# Stepwise mutations in a nanobody against an MmcQ/YjbR family protein

The target is an MmcQ/YjbR family DNA-binding protein from Pseudomonadota.

Target sequence: MITRSEIFDYAEKKFDAKPDYPFEKFPHYAVLRHSDDDRWFGLVMDVAKDKLGLDGEGTVEVIDIKCHPQKVDDLKSKPGFRPAYHMNKEHWLTVVLDGSVSKDELFALLDESYELTK

Starting nanobody, numbered sequentially along the chain: EVQLVESGGRLVRTGGSLRLSCAASGSVSDIDLMGWFRQAPGKEREVVALIYIFDGDTWHADFVKGRFTISRDNAKNTVYLQMNSLKPEDTAVYYCAAFELETFKKYWGQGTQVTVSS

Predicted complex (target, then binder):
Amino acid sequence: MITRSEIFDYAEKKFDAKPDYPFEKFPHYAVLRHSDDDRWFGLVMDVAKDKLGLDGEGTVEVIDIKCHPQKVDDLKSKPGFRPAYHMNKEHWLTVVLDGSVSKDELFALLDESYELTK
Amino acid sequence: EVQLVESGGRLVRTGGSLRLSCAASGSVSDIDLMGWFRQAPGKEREVVALIYIFDGDTWHADFVKGRFTISRDNAKNTVYLQMNSLKPEDTAVYYCAAFELETFKKYWGQGTQVTVSS
């Protein structure tokens, strides 16, 4: 099961991007942004399962990533994916960090998000 | 460009109610978050309530303690602030705000005056 720490380590090594926490009222929401123009390419949140249509109590970690609209349509109802939470649902996709999506697949999606937000 | 026009501010008595409206126009498809802020004379502008456009989740400042409710008309690009049990300390100019989260852009209305008399 990939963790937010592993995602942050990957983003730092590959993109020189460190997480920041711009939401005073939501201190666990972390943003990955381009260093040159501050555009977001990832948003990590802890989200109540019922907000994502998931069974069970409590929260789950997610990451929102930017994605081509056709790929969003293809993935958004598959295990480990949901329509984007908080972000634009045509261009963003929520990845649930519950082990359904492999580390390699997630990092590929994060790479694509980085490229789409340049 | 996004334009925000507030309306509904007026003089009301303590204990009264008031509904503010904010109409958004222009390039509104990229707006992820809208909200209400207020600024009393000689004070800093402070957040009152927020609403996430794509999922409808809301946040309210503690100082309104269930007295104020933010809502949205999905069909009209309009957000509202229902203000109940008004107190003299609620007297302020109320500003509508809109945010594009990915690009870090903020838009502000011109404000509407709310005055609560004792």

All structures and binding effects here are computed, with no experimental measurements behind them.

## Step 1: p.Tyr52Phe

The binder's Tyr52, in CDR2, rests against target His86. Removing its hydroxyl raises predicted affinity, and this variant becomes the current lead. Phe52 keeps that contact and adds target Phe26, suggesting that a less polar ring suits this aromatic patch.

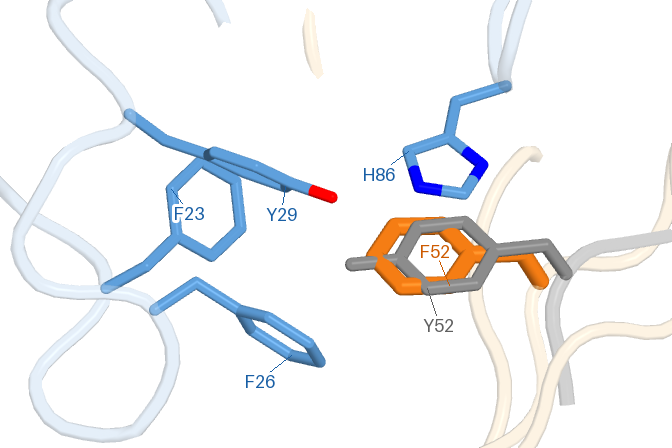
p.Tyr52Phe near target Phe26 and His86, with the old side chain gray, the new one orange and target residues blue. The close-ups each come from a single predicted structure, whose polar contacts are dashed; the description keeps to bonds found in a majority of the models.

## Step 2: p.Asp55Val/p.Leu101Val

Asp55 in CDR2 hydrogen-bonds to the backbone and side chain of target His86, while Leu101 in CDR3 lies against target Phe23, Trp40 and Met87. Predicted affinity falls, so the pair is dropped. Val55 cannot make those hydrogen bonds and the shorter Val101 misses Phe23. Either loss could be responsible.

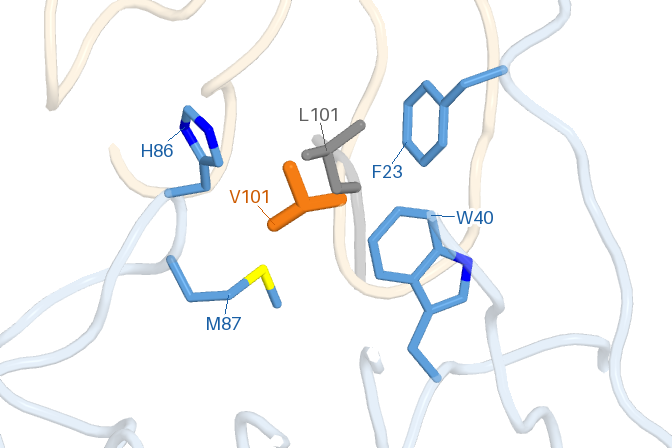
p.Leu101Val beside target Phe23, Trp40 and Met87.

## Step 3: p.Asp55Glu/p.Phe104Asp

Binder Asp55 is bonded to target His86, and Phe104 in CDR3 leans on target Trp40. The pair lifts predicted affinity and is carried forward. Glu55 keeps the His86 bonds and reaches target Tyr85 and Lys89, forming a salt bridge with the lysine. Asp104 pairs with target Arg33 and hydrogen-bonds to Trp40. Both acids find positive partners, so either may contribute.

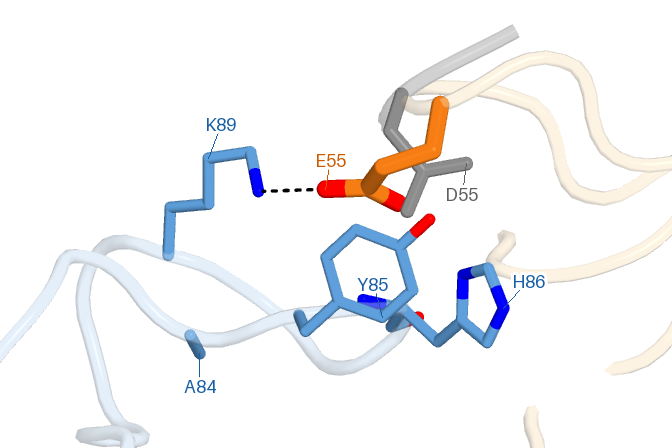
p.Asp55Glu with target Tyr85, His86 and Lys89.

## Step 4: p.Glu55Ala

This mutation removes the binder carboxylate that engages target His86 and Lys89. Predicted affinity falls sharply, and Glu55 stays. Alanine still touches target Tyr85 and His86 but offers no hydrogen bonds or salt bridge, which implies that the polar interactions give this position its value.

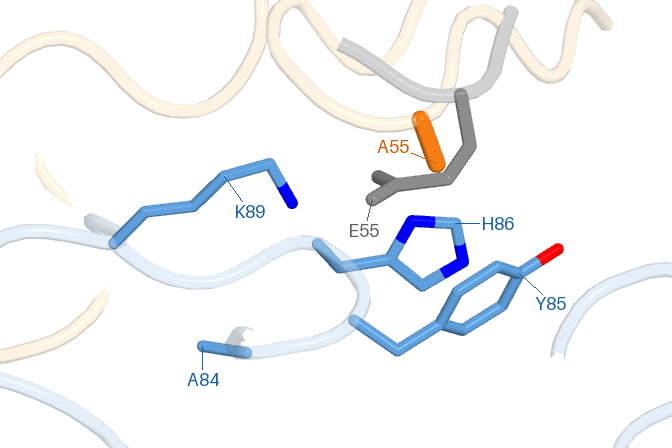
p.Glu55Ala next to target Tyr85, His86 and Lys89.

## Step 5: p.Ser29Leu

Ser29 in CDR1 uses its backbone to hydrogen-bond with target Asn88. Predicted affinity is essentially unchanged, and the current lead stands. Leu29 only grazes Asn88, so the lost bond probably contributes little.

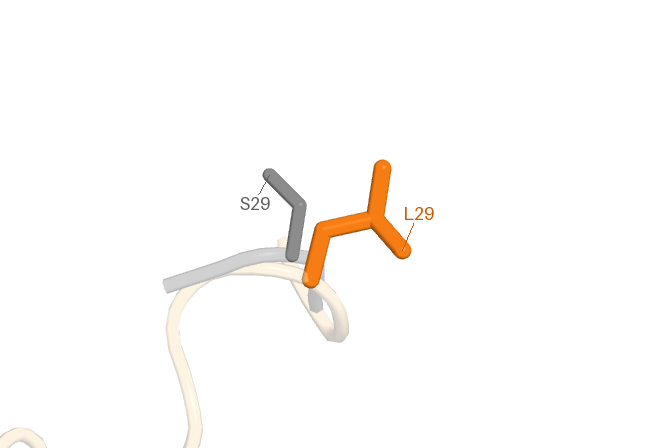
p.Ser29Leu, with no target residue near enough to be drawn.

## Step 6: p.Glu102Asp

Glu102 in CDR3 forms salt bridges with target Arg39 and Lys66, a hydrogen bond with Trp92 and a backbone-to-backbone bond with Trp40. Shortening it lowers predicted affinity, so glutamate is retained. Asp102 holds the Lys66 bridge and backbone bond but loses Arg39 and the Trp92 hydrogen bond. Reach appears to matter as well as charge.

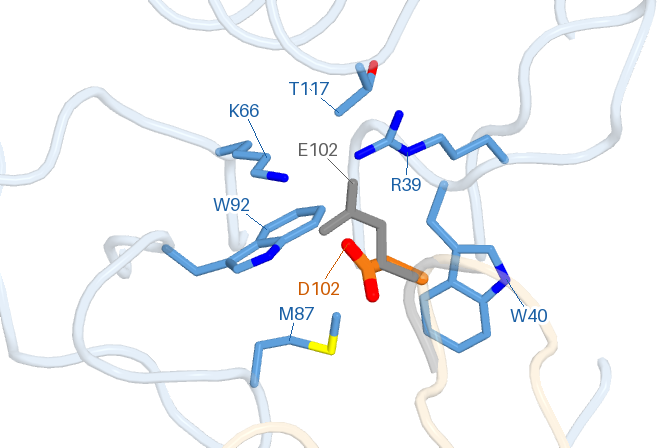
p.Glu102Asp among target Arg39, Trp40, Lys66 and Trp92.

## Step 7: p.Leu101Phe/p.Thr103Arg

In CDR3, Leu101 contacts target Phe23, Trp40 and Met87, and Thr103 touches target Arg39. Predicted affinity rises, making this the current lead. Phe101 keeps the same partners, while Arg103 brings a like charge close to Arg39. A better aromatic fit may outweigh some repulsion, but neither mutation is tested alone.

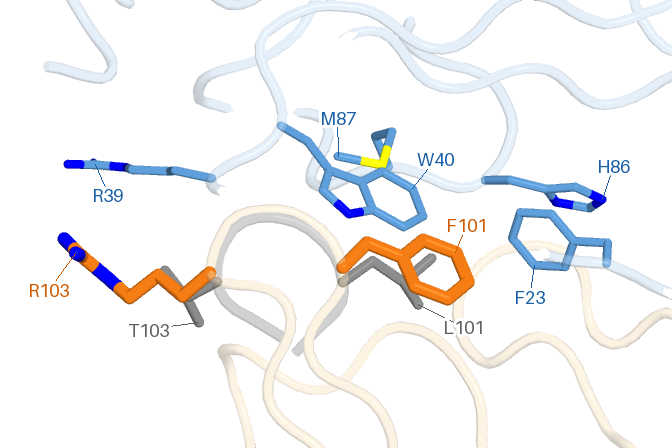
p.Leu101Phe/p.Thr103Arg with target Phe23, Arg39, Trp40 and Met87.

## Step 8: p.Glu55Arg/p.Phe101Trp

Binder Glu55 engages target His86 and Lys89, and binder Phe101 sits against target Phe23, Trp40 and Met87. A large fall in predicted affinity rules out the pair. Arg55 gives up the polar bonds and approaches the target's positive Lys51. Trp101 adds target Leu43 and His86, but its effect cannot be separated from the probably costly charge reversal.

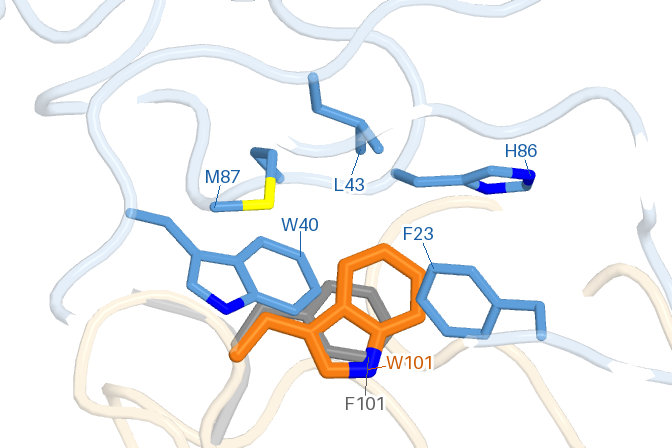
p.Phe101Trp amid target Phe23, Trp40, Leu43, His86 and Met87.

## Step 9: p.Glu55Tyr

An aromatic ring replaces the binder acid bonded to target His86 and Lys89. Predicted affinity drops steeply, and the mutation is discarded. Tyr55 hydrogen-bonds to the backbone of target Pro83 and lies along Tyr85 and Lys89, apparently a poor trade for the His86 bonds and salt bridge. Binder Asp104 also loses its bond to target Trp40.

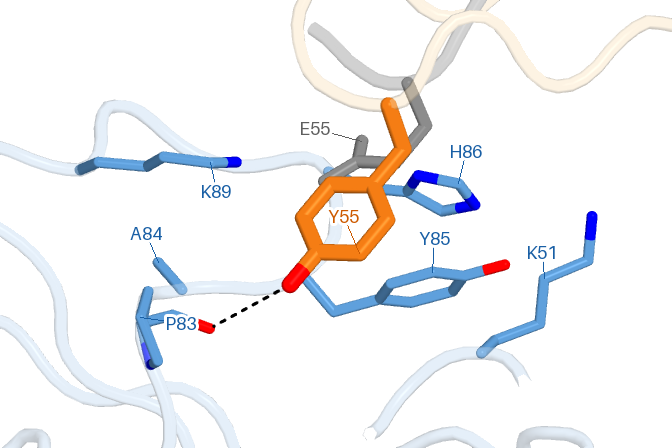
p.Glu55Tyr near target Pro83, Tyr85, His86 and Lys89.

## Step 10: p.Asp57Leu

Asp57 in CDR2 has a salt bridge to target Lys51, a hydrogen bond to Tyr85 and a contact with His86. Predicted affinity holds about level, and the current lead keeps aspartate. Leu57 retains only the His86 contact. Perhaps the lost polar interactions barely repay the cost of shedding water.

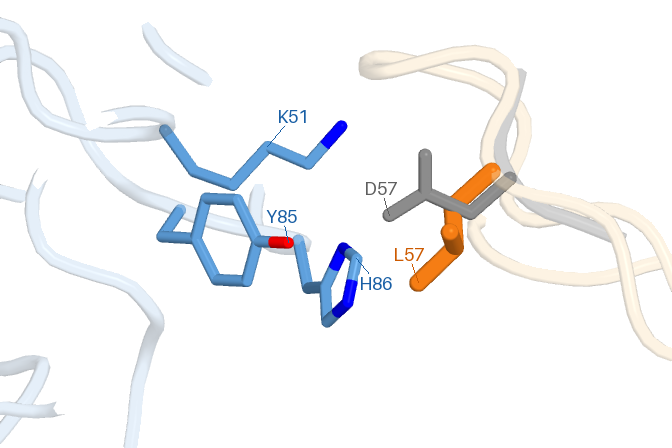
p.Asp57Leu beside target Lys51, Tyr85 and His86.

## Step 11: p.Leu33Val

Leu33 in CDR1 just brushes target Phe23. With valine, predicted affinity falls, so leucine remains. Val33 has no persistent target contact. So small a loss hardly explains the result; leucine may also support the binder's own loops.

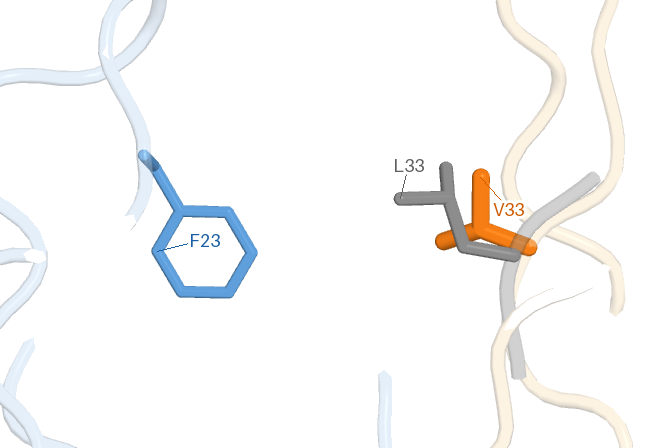
p.Leu33Val and target Phe23.

## Step 12: p.Glu55Asp/p.Glu102Ser

These binder glutamates reach target His86 and Lys89 from position 55, and target Arg39, Lys66 and Trp92 from position 102. Predicted affinity declines, and neither mutation is kept. Asp55 preserves the His86 bonds and Ser102 the backbone bond to target Trp40, but the salt bridges at both positions vanish, a likely cause of the decline.

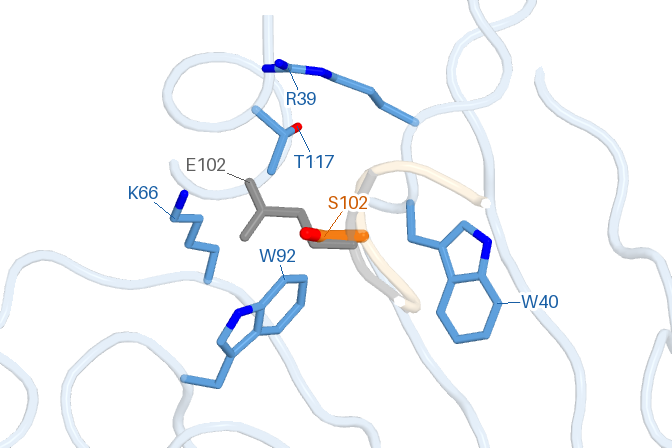
p.Glu102Ser with target Arg39, Trp40, Lys66 and Trp92.

## Step 13: p.Asp32Leu/p.Phe54Val

Asp32 in CDR1 skims target His86, Met87 and Asn88, while Phe54 in CDR2 rests on Met87 and Asn88. Predicted affinity falls far below that of the current lead, which stays. Leu32 gains target Phe23, Trp40 and His86, but Val54 scarcely reaches the target, and binder Glu55 loses its bond to the His86 side chain. The missing ring, displacement by leucine, or both could be to blame.

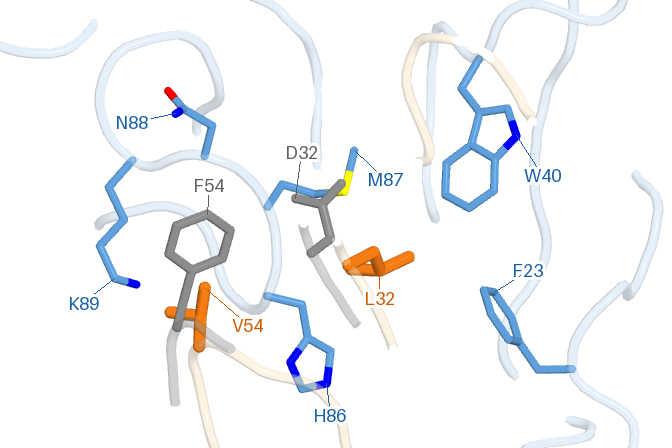
p.Asp32Leu/p.Phe54Val near target Phe23, Trp40, His86, Met87 and Asn88.

## Step 14: p.Phe52Arg/p.Glu102Met

Binder Phe52 contacts target Phe26 and His86, and binder Glu102 bridges target Arg39 and Lys66. The pair is rejected after a steep fall in predicted affinity. No reliable bound arrangement emerges, so new contacts are unknown. Putting a charge in an aromatic patch and removing a well-paired acid are both plausible penalties.

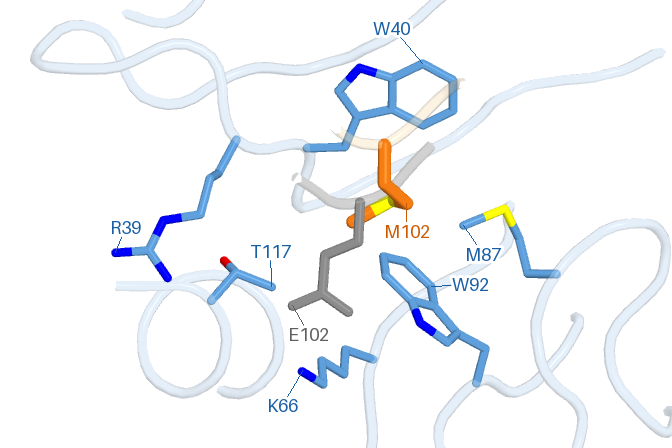
p.Glu102Met with target Arg39, Lys66 and Trp92.

## Step 15: p.Phe101Asp/p.Glu102Asp

In CDR3, Phe101 covers target Phe23, Trp40 and Met87, while Glu102 pairs with target Arg39 and Lys66. Predicted affinity plunges, leaving the current lead in place. The modelled complex is too uncertain to read contacts from. Asp102 is already unfavorable alone, and a carboxylate facing hydrophobic residues probably adds to the cost.

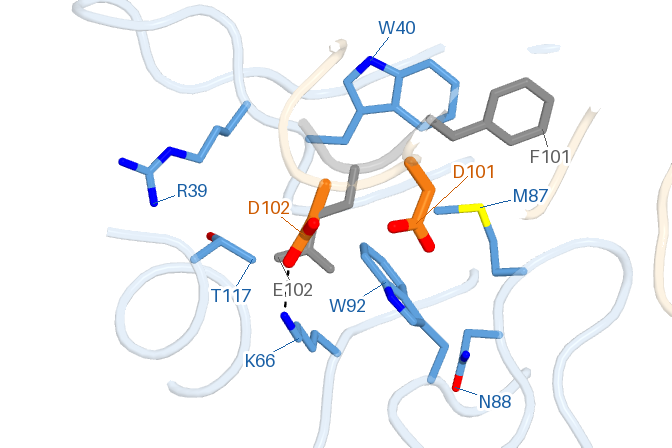
p.Phe101Asp/p.Glu102Asp with target Arg39, Trp40, Lys66 and Met87.

## Step 16: p.Asp57Pro/p.Arg103Gly

Binder Asp57 contacts target Lys51, Tyr85 and His86, and binder Arg103 lies near target Arg39. Predicted affinity falls heavily, so both mutations are set aside. The binder cannot be placed with confidence. Since leucine is tolerated at 57, backbone effects seem likelier than lost contacts: proline may distort CDR2, and glycine may loosen CDR3.

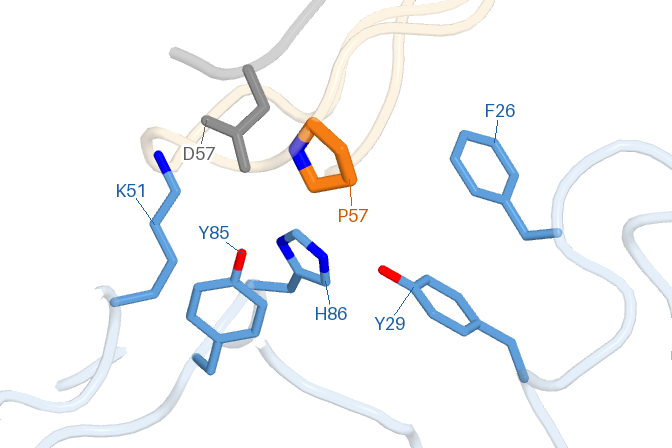
p.Asp57Pro with target Lys51, Tyr85 and His86.

## Step 17: p.Asp32Asn

Binder Asp32 makes only glancing contact with target His86, Met87 and Asn88. Swapping acid for amide raises predicted affinity, and the variant takes over as the current lead. Asn32 hydrogen-bonds to the His86 backbone, and binder Phe54 now touches His86 too. The likely advantage is that asparagine can donate a hydrogen bond, which a charged aspartate side chain cannot.

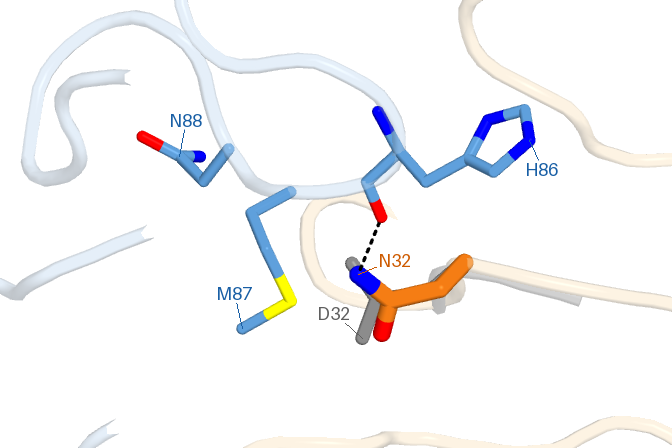
p.Asp32Asn beside target His86, Met87 and Asn88.

## Step 18: p.Glu102Tyr/p.Asp104Gln

In CDR3, Glu102 forms salt bridges with target Arg39 and Lys66, and Asp104 with target Arg33. Predicted affinity falls a long way, and the pair is not adopted. Tyr102 touches target Arg39, Trp92 and Thr117 but loses the backbone bond to Trp40, while Gln104 hydrogen-bonds to Arg33. Neutral contacts seem unable to replace the charge pairing.

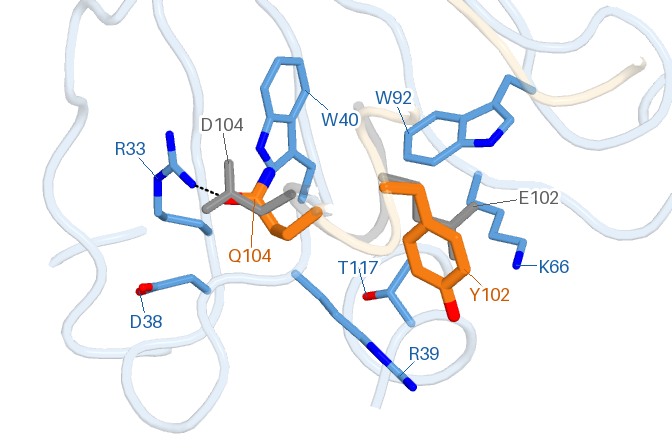
p.Glu102Tyr/p.Asp104Gln among target Arg33, Arg39, Trp40, Lys66 and Trp92.

## The final design and what the target wants

The best design overall carries p.Asp32Asn/p.Tyr52Phe/p.Asp55Glu/p.Leu101Phe/p.Thr103Arg/p.Phe104Asp. Its predicted affinity is far above the starting nanobody's, and its interface is modelled with confidence.

Final sequence: EVQLVESGGRLVRTGGSLRLSCAASGSVSDINLMGWFRQAPGKEREVVALIFIFEGDTWHADFVKGRFTISRDNAKNTVYLQMNSLKPEDTAVYYCAAFEFERDKKYWGQGTQVTVSS

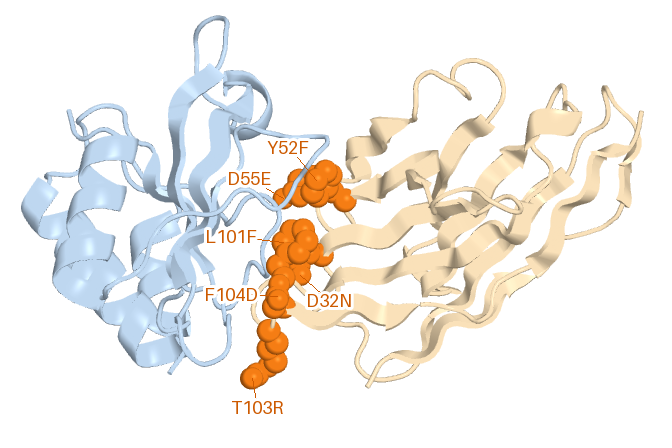
The final complex, with the target pale blue, the binder pale orange and side chains that differ from the start as orange spheres.

The predictions most clearly favor acids at binder positions 55 and 102. Glu55 grips target His86 and reaches Lys89, while Glu102 spans target Arg39 and Lys66, where aspartate comes up short. Binder Asp104, opposite target Arg33, fits the same pattern, although its contribution is not isolated.

Around these charges, the favored binder has phenylalanine at 52 against target Phe26 and His86, and asparagine at 32 bonded to the His86 backbone. It also places hydrophobic rings at 54 and 101 around target Met87, with Phe101 extending to target Phe23 and Trp40, though evidence for these comes only from paired mutations. Binder positions 29 and 57 tolerate leucine, and 33 prefers leucine to valine.

The predictions argue against neutral or positive residues at 55 and against shortening or neutralizing Glu102. More tentatively, they disfavor charges at 52 or 101, and proline at 57 combined with glycine at 103.